A tyrosine on a strand of bacteriophage lambda head decoration protein D, here from an unclassified Fibrobacter, stood among the hydrophobic and charged side chains that faced a helical, 76-residue minibinder. Every structure described, and every gain or loss of binding, was computed rather than measured.

Target sequence, possibly a single domain: MSTKINFDNDIAGDFPIHSEVVKIGANQNLKRGAILAVNSAGADKGLVLVAGDAKPVARLMADVNTGADGGYALVARTGCFADGSIVIGEGANVQTVKDELAARCLFFKAVDGVKD

Starting binder: SPAMRKEMRALIKEALEEFLKENGVELSEKQRKKFIKEPANIYLQMIQNGEKDYDALFQAVMAVFKFLLQEARAAQ

That tyrosine, Y72, shared the target's strands with V21, V22, K23, A73 and L74, while loops supplied R32, M61 and A62. The binder met them with its second and third helices. Each step mutated the reference, meaning the best design so far.

## Step 1: A60L, L68I, E71I

In the binder's helix 3, A60 grazed the target's V21, L68 leaned on Y72, and E71 formed a salt bridge with K23 and a hydrogen bond to Y72. The variant was predicted to bind far more weakly than the reference. No reliable complex emerged. Isoleucine could make neither of the glutamate's polar bonds, a plausible cost, though the mutations were not separated.

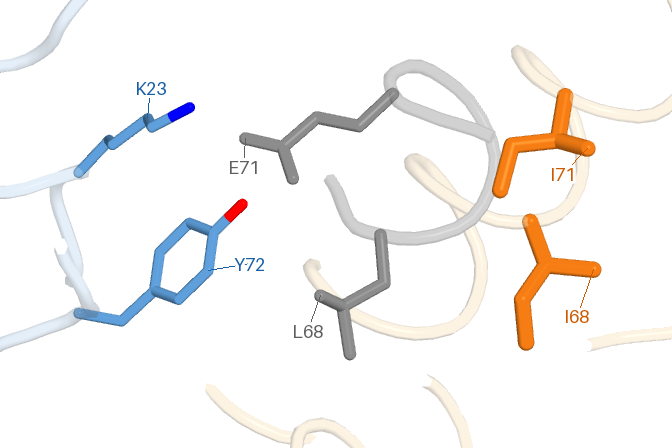
E71I and L68I on the reference pose near target K23 and Y72, with old side chains gray, new ones orange and target residues blue. The close-ups each come from a single predicted structure, whose polar contacts are dashed; the text counts only contacts that most of the models share.

## Step 2: I42L, Q45L, L68K

On helix 2, I42 nestled against the target's V21, Y72 and A73, while Q45 touched A62 and hydrogen-bonded to the L74 backbone. L68 met Y72. Here the mutations lowered predicted binding sharply. The binder's position became uncertain, perhaps because leucine could not bond to the backbone and lysine brought charge to a nonpolar contact.

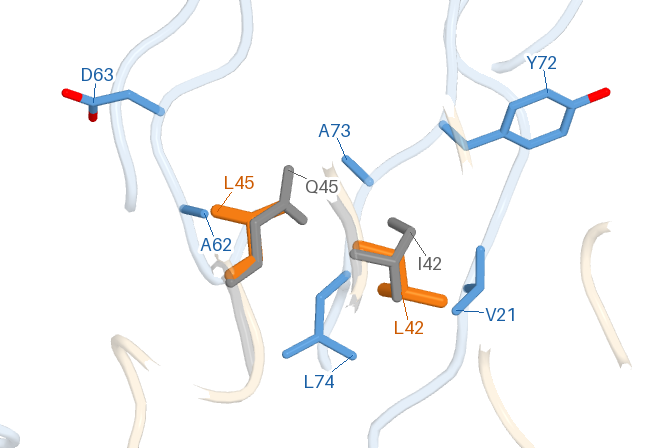
Q45L and I42L on the reference pose, with target V21, A62, Y72, A73 and L74.

## Step 3: Q45S, A60R, E71K

Binder Q45 and E71 made polar bonds to the target's L74 backbone and K23, respectively, and A60 brushed V21. With these mutations, the reference remained by far the better predicted binder. The variant could not be placed reliably. Serine was probably too short to replace glutamine, and lysine at 71 would have faced a like charge.

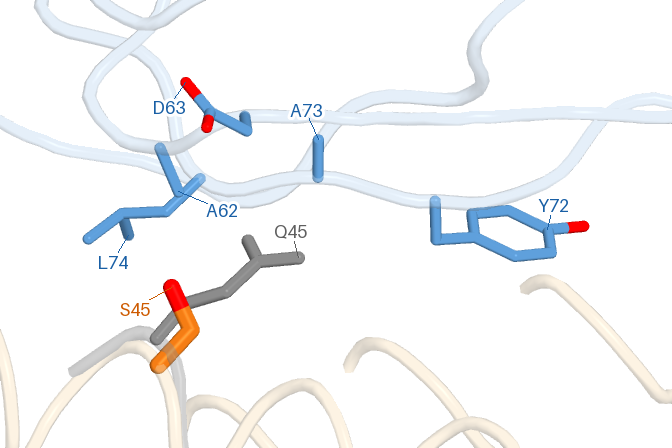
Q45S on the reference pose, beside target A62, A73 and L74.

## Step 4: E38D, Q48R, F67R, E71N

Binder E38, on helix 2, and F67 and E71, on helix 3, all met the target's Y72. F67 also covered V21, whereas Q48 had no lasting partner. The computed outcome was a large loss of binding, with no dependable pose. Arginine in a hydrophobic patch and the removal of the charge opposite K23 were both plausible causes.

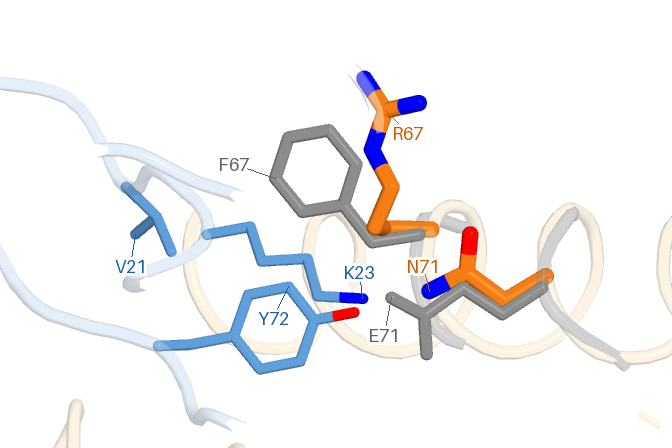
F67R and E71N on the reference pose, facing target V21, K23 and Y72.

## Step 5: I42V, Q48F, F67H, E71Y

Binder I42 and F67 shared the target's V21 and Y72, E71 paired with K23, and Q48 lay free. In a word, the prediction was worse, and by a wide margin. No trustworthy arrangement was found. Smaller valine and more polar histidine may have weakened the hydrophobic cover, while tyrosine could not form the salt bridge.

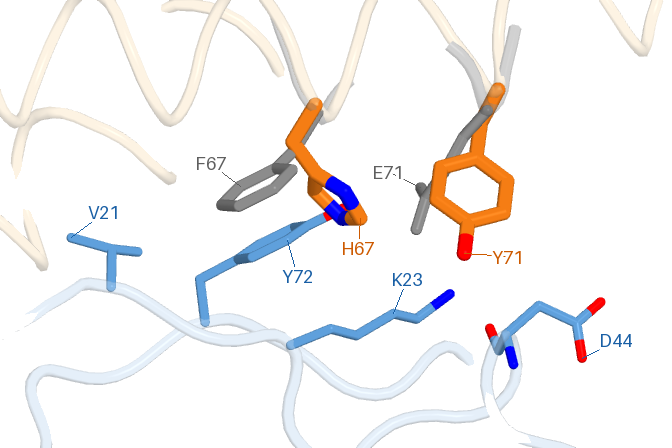
F67H and E71Y on the reference pose, with target V21, K23, D44 and Y72.

## Step 6: R9K, L57H, F67H

Neither R9 in the binder's helix 1 nor L57 in helix 3 engaged the target; F67 rested on V21 and Y72. The variant was expected to show much weaker binding than the reference. Its docking was unresolved. Suspicion fell on a polar ring at the hydrophobic position 67, although L57H might also have disturbed the binder's fold.

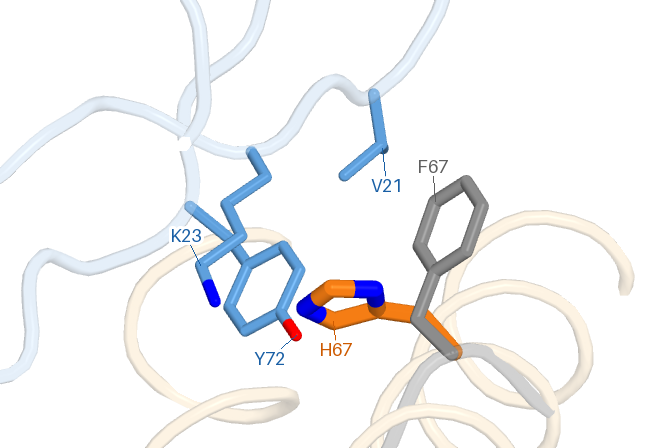
F67H on the reference pose, near target V21, K23 and Y72.

## Step 7: A60F, V64F, L68F

Along one face of helix 3, A60 and V64 skimmed the target's V21, and L68 touched Y72. Here the phenylalanines cut predicted binding steeply. No convincing complex formed. Rings can add buried surface where there is room, but these may have crowded the helix away from the target.

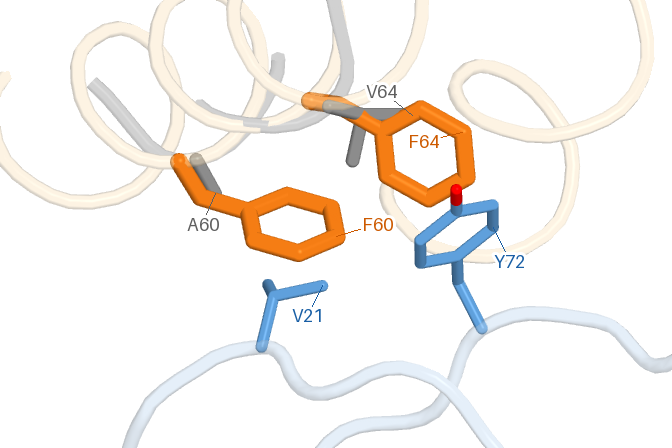
A60F and V64F on the reference pose, opposite target V21 and Y72.

## Step 8: F67V, L68V

Binder F67 and L68 both pressed against the target's Y72, with F67 also reaching V21. Against this variant, the reference was predicted to be much the better binder. The new contacts could not be established. Valine kept the nonpolar character, but its short reach and poorer fit to a helix may have mattered.

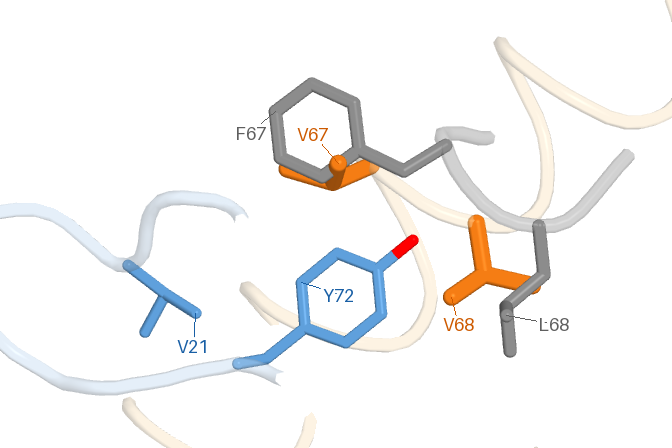
F67V and L68V beside target V21 and Y72.

## Step 9: E38T, I42L, N49Y

On helix 2, E38 and I42 lay against the target's Y72. N49 hydrogen-bonded to R32 and the M61 backbone, and touched M61 and L74. The outcome was a severe loss of predicted binding, leaving the pose in doubt. A bulky tyrosine probably could not reproduce the compact amide's bonds, though either accompanying mutation could have contributed.

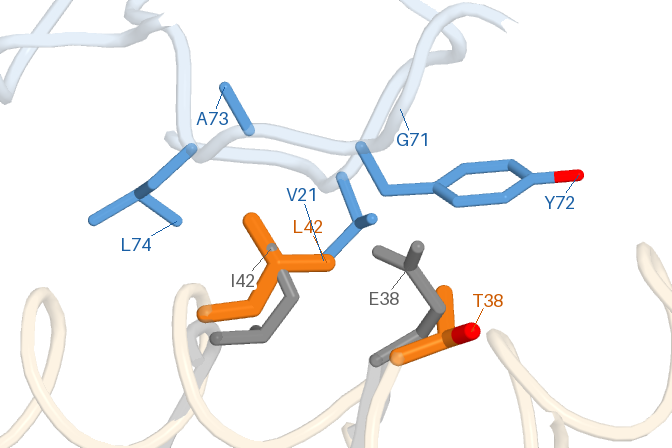
I42L and E38T on the reference pose, with target V21, Y72, A73 and L74.

## Step 10: Q45I, A60L

Binder Q45 touched the target's A62 and bonded to the L74 backbone, while A60 just reached V21. In short, the prediction was far worse. No credible binding mode remained. Isoleucine could not supply the hydrogen bond, and leucine may have been too large for position 60.

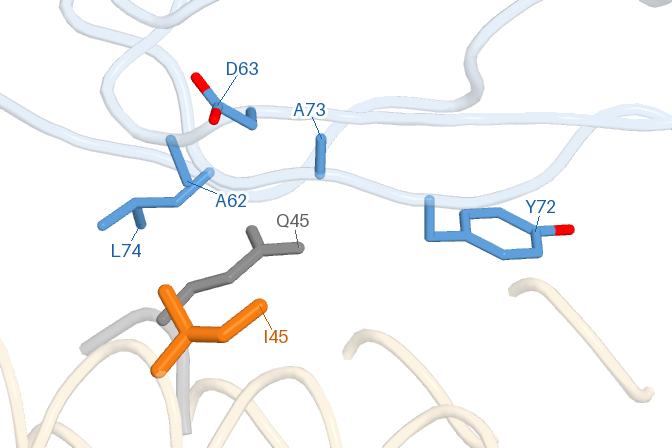
Q45I on the reference pose, near target A62, A73 and L74.

## Step 11: M46V, I47V, F67M

In helix 2, M46 rested on the target's L74 and I47 had no regular partner. In helix 3, F67 covered V21 and Y72. The variant was predicted to bind more strongly and became the reference, carrying all three mutations forward.

V46 still met L74, and V47 stayed clear. M67 kept V21 and Y72 while extending to V22 and K23. Long, flexible and nonpolar, methionine may have followed the strand more closely than a rigid ring, offering a combination that valine, histidine and arginine lacked. Its contribution was not isolated, however.

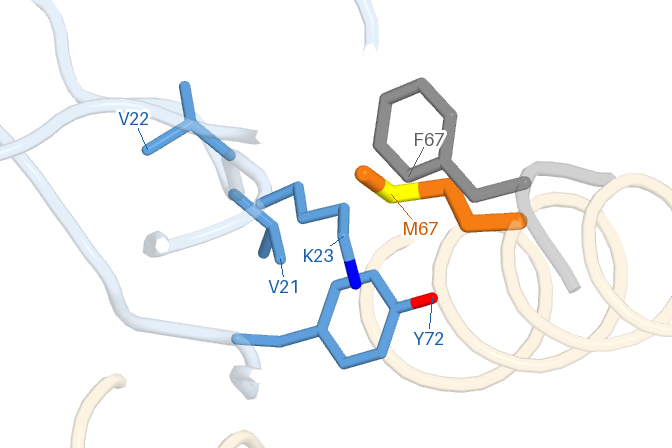
F67M against target V21, V22, K23 and Y72.

## Step 12: E38F, D53W, L68P

Binder E38 and L68 flanked the target's Y72, and D53, in the loop between helices 2 and 3, touched M1. Here the mutations greatly reduced modelled binding. The complex was poorly defined. Proline lacks the backbone NH that a helix needs and probably distorted helix 3, while the added rings may have clashed.

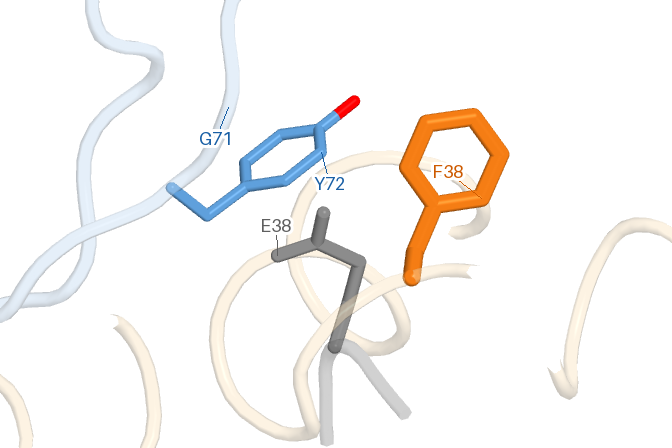
E38F on the reference pose, beside target G71 and Y72.

## Step 13: E51K, A56L

Neither E51 in the binder's loop nor A56 in helix 3 held a regular contact with the target. With these mutations, the reference stayed the better predicted binder. K51 found no partner. L56 reached the target's S19, but binder N49 lost its hydrogen bond to R32 and its contact with L74. A peripheral contact had apparently come at the expense of more useful ones.

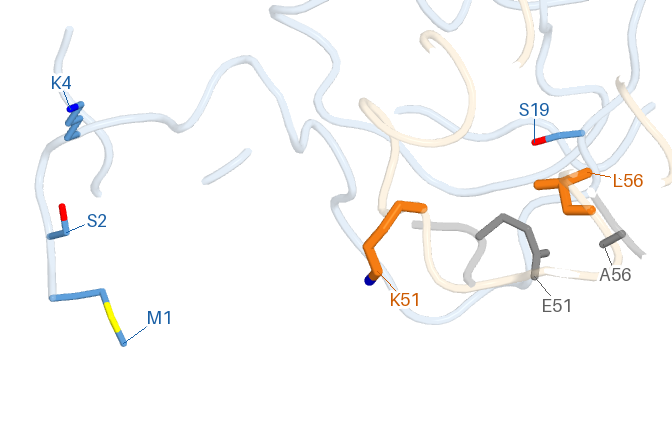
A56L and E51K with target M1, S2, K4 and S19.

## Step 14: Q48E, Q70E

Binder Q48 in helix 2 and Q70 in helix 3 had no persistent target contacts. The outcome was a gain in predicted binding, and both glutamates entered the reference. Neither acquired a partner, so the contacts did not explain the gain. Longer-range electrostatics or helix stability might have played a part.

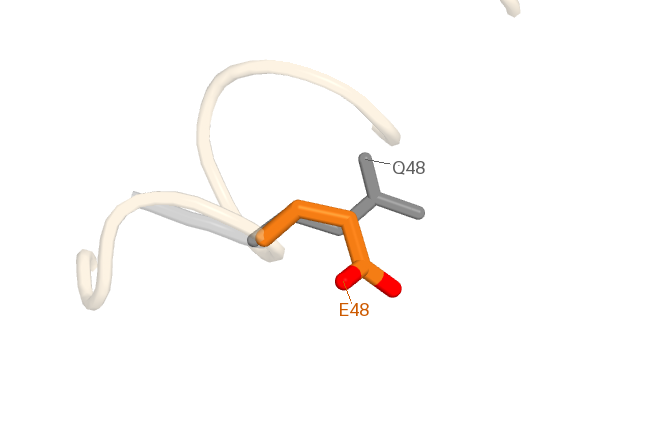
Q48E, with no target residue close enough to draw.

## Step 15: Q45D, L68I

Binder Q45 still bonded to the target's L74 backbone and touched A62, and L68 lay on Y72. Summed up, the prediction was much worse. The binder found no well-defined position. Aspartate was shorter and lacked the amide's hydrogen-bond donor, while isoleucine's branching near the backbone may have altered the fit against Y72.

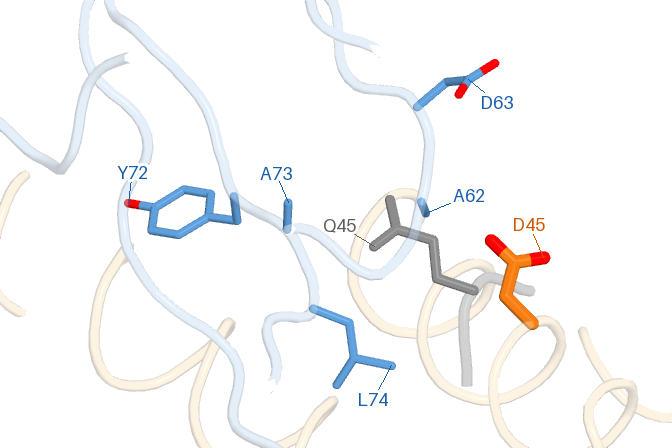
Q45D on the reference pose, near target A62, D63, A73 and L74.

## Step 16: A60L, V64T, L68V

In helix 3, A60 grazed the target's V21, V64 now sat against it, and L68 met Y72. The variant was expected to bind far more weakly than the reference. Its placement was unreliable. Crowding at 60, a hydroxyl at the nonpolar contact of 64 and lost reach at 68 were all possible reasons.

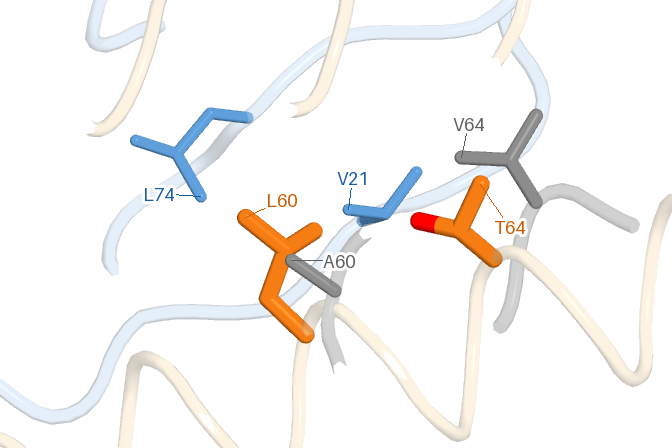
A60L and V64T on the reference pose, with target V21 and L74.

## Step 17: D53N, L57I, F65L, A72L

The binder's loop residue D53 no longer held a target contact, nor did its helix 3 residues L57, F65 and A72. Here the mutations raised predicted binding, and all four were kept. None of the new side chains engaged the target, but binder V64 gained a contact with Y72. Repacking within the binder may have adjusted how helix 3 sat.

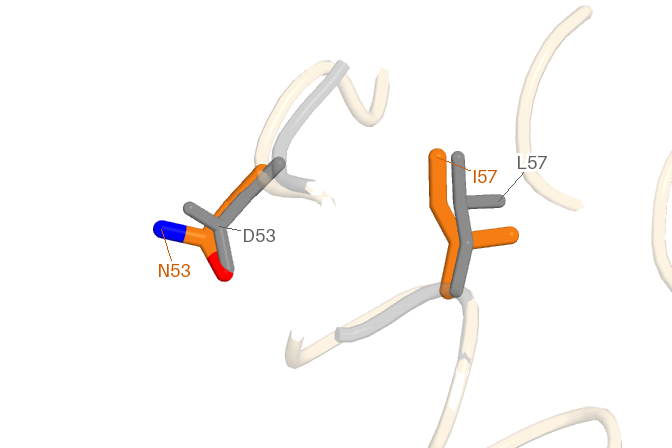
D53N and L57I, with no target residue near enough to show.

## What the target favored

The step 17 design was the best overall, predicted to bind far better than the start and modelled with a confident interface. It carried M46V, I47V, Q48E, D53N, L57I, F65L, F67M, Q70E and A72L.

Final binder: SPAMRKEMRALIKEALEEFLKENGVELSEKQRKKFIKEPANIYLQVVENGEKNYDAIFQAVMAVLKMLLEELRAAQ

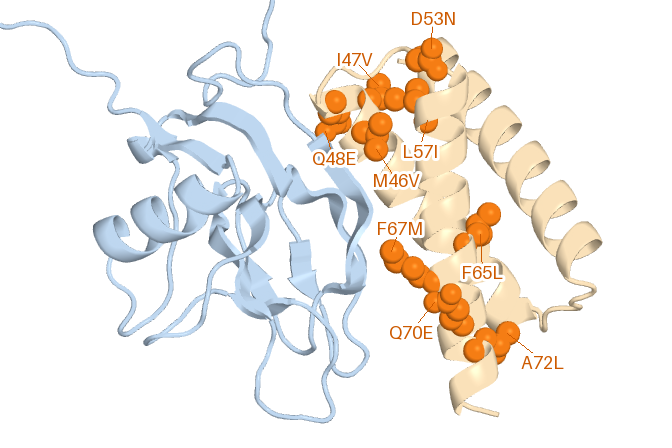
The final complex, with the target pale blue, the binder pale orange and side chains changed from the start as orange spheres.

The predictions favored a close, largely nonpolar enclosure of the target's Y72 and V21. Binder I42 and flexible M67 met both, E38, V64 and L68 also lay against Y72, and V46 covered L74. Polar side chains anchored the edges: the Q45 amide at the L74 backbone, the compact N49 amide at R32 and the M61 backbone, and the E71 carboxylate at K23 and Y72.

Every variant that replaced binder E38, I42, Q45, N49, L68 or E71, or enlarged A60, fared far worse, although mutations always came in groups and individual blame remained uncertain. The predictions thus favored keeping those residues, avoiding polar or short side chains at 67 and added bulk facing V21, and seeking gains through modest changes around an intact set of anchors.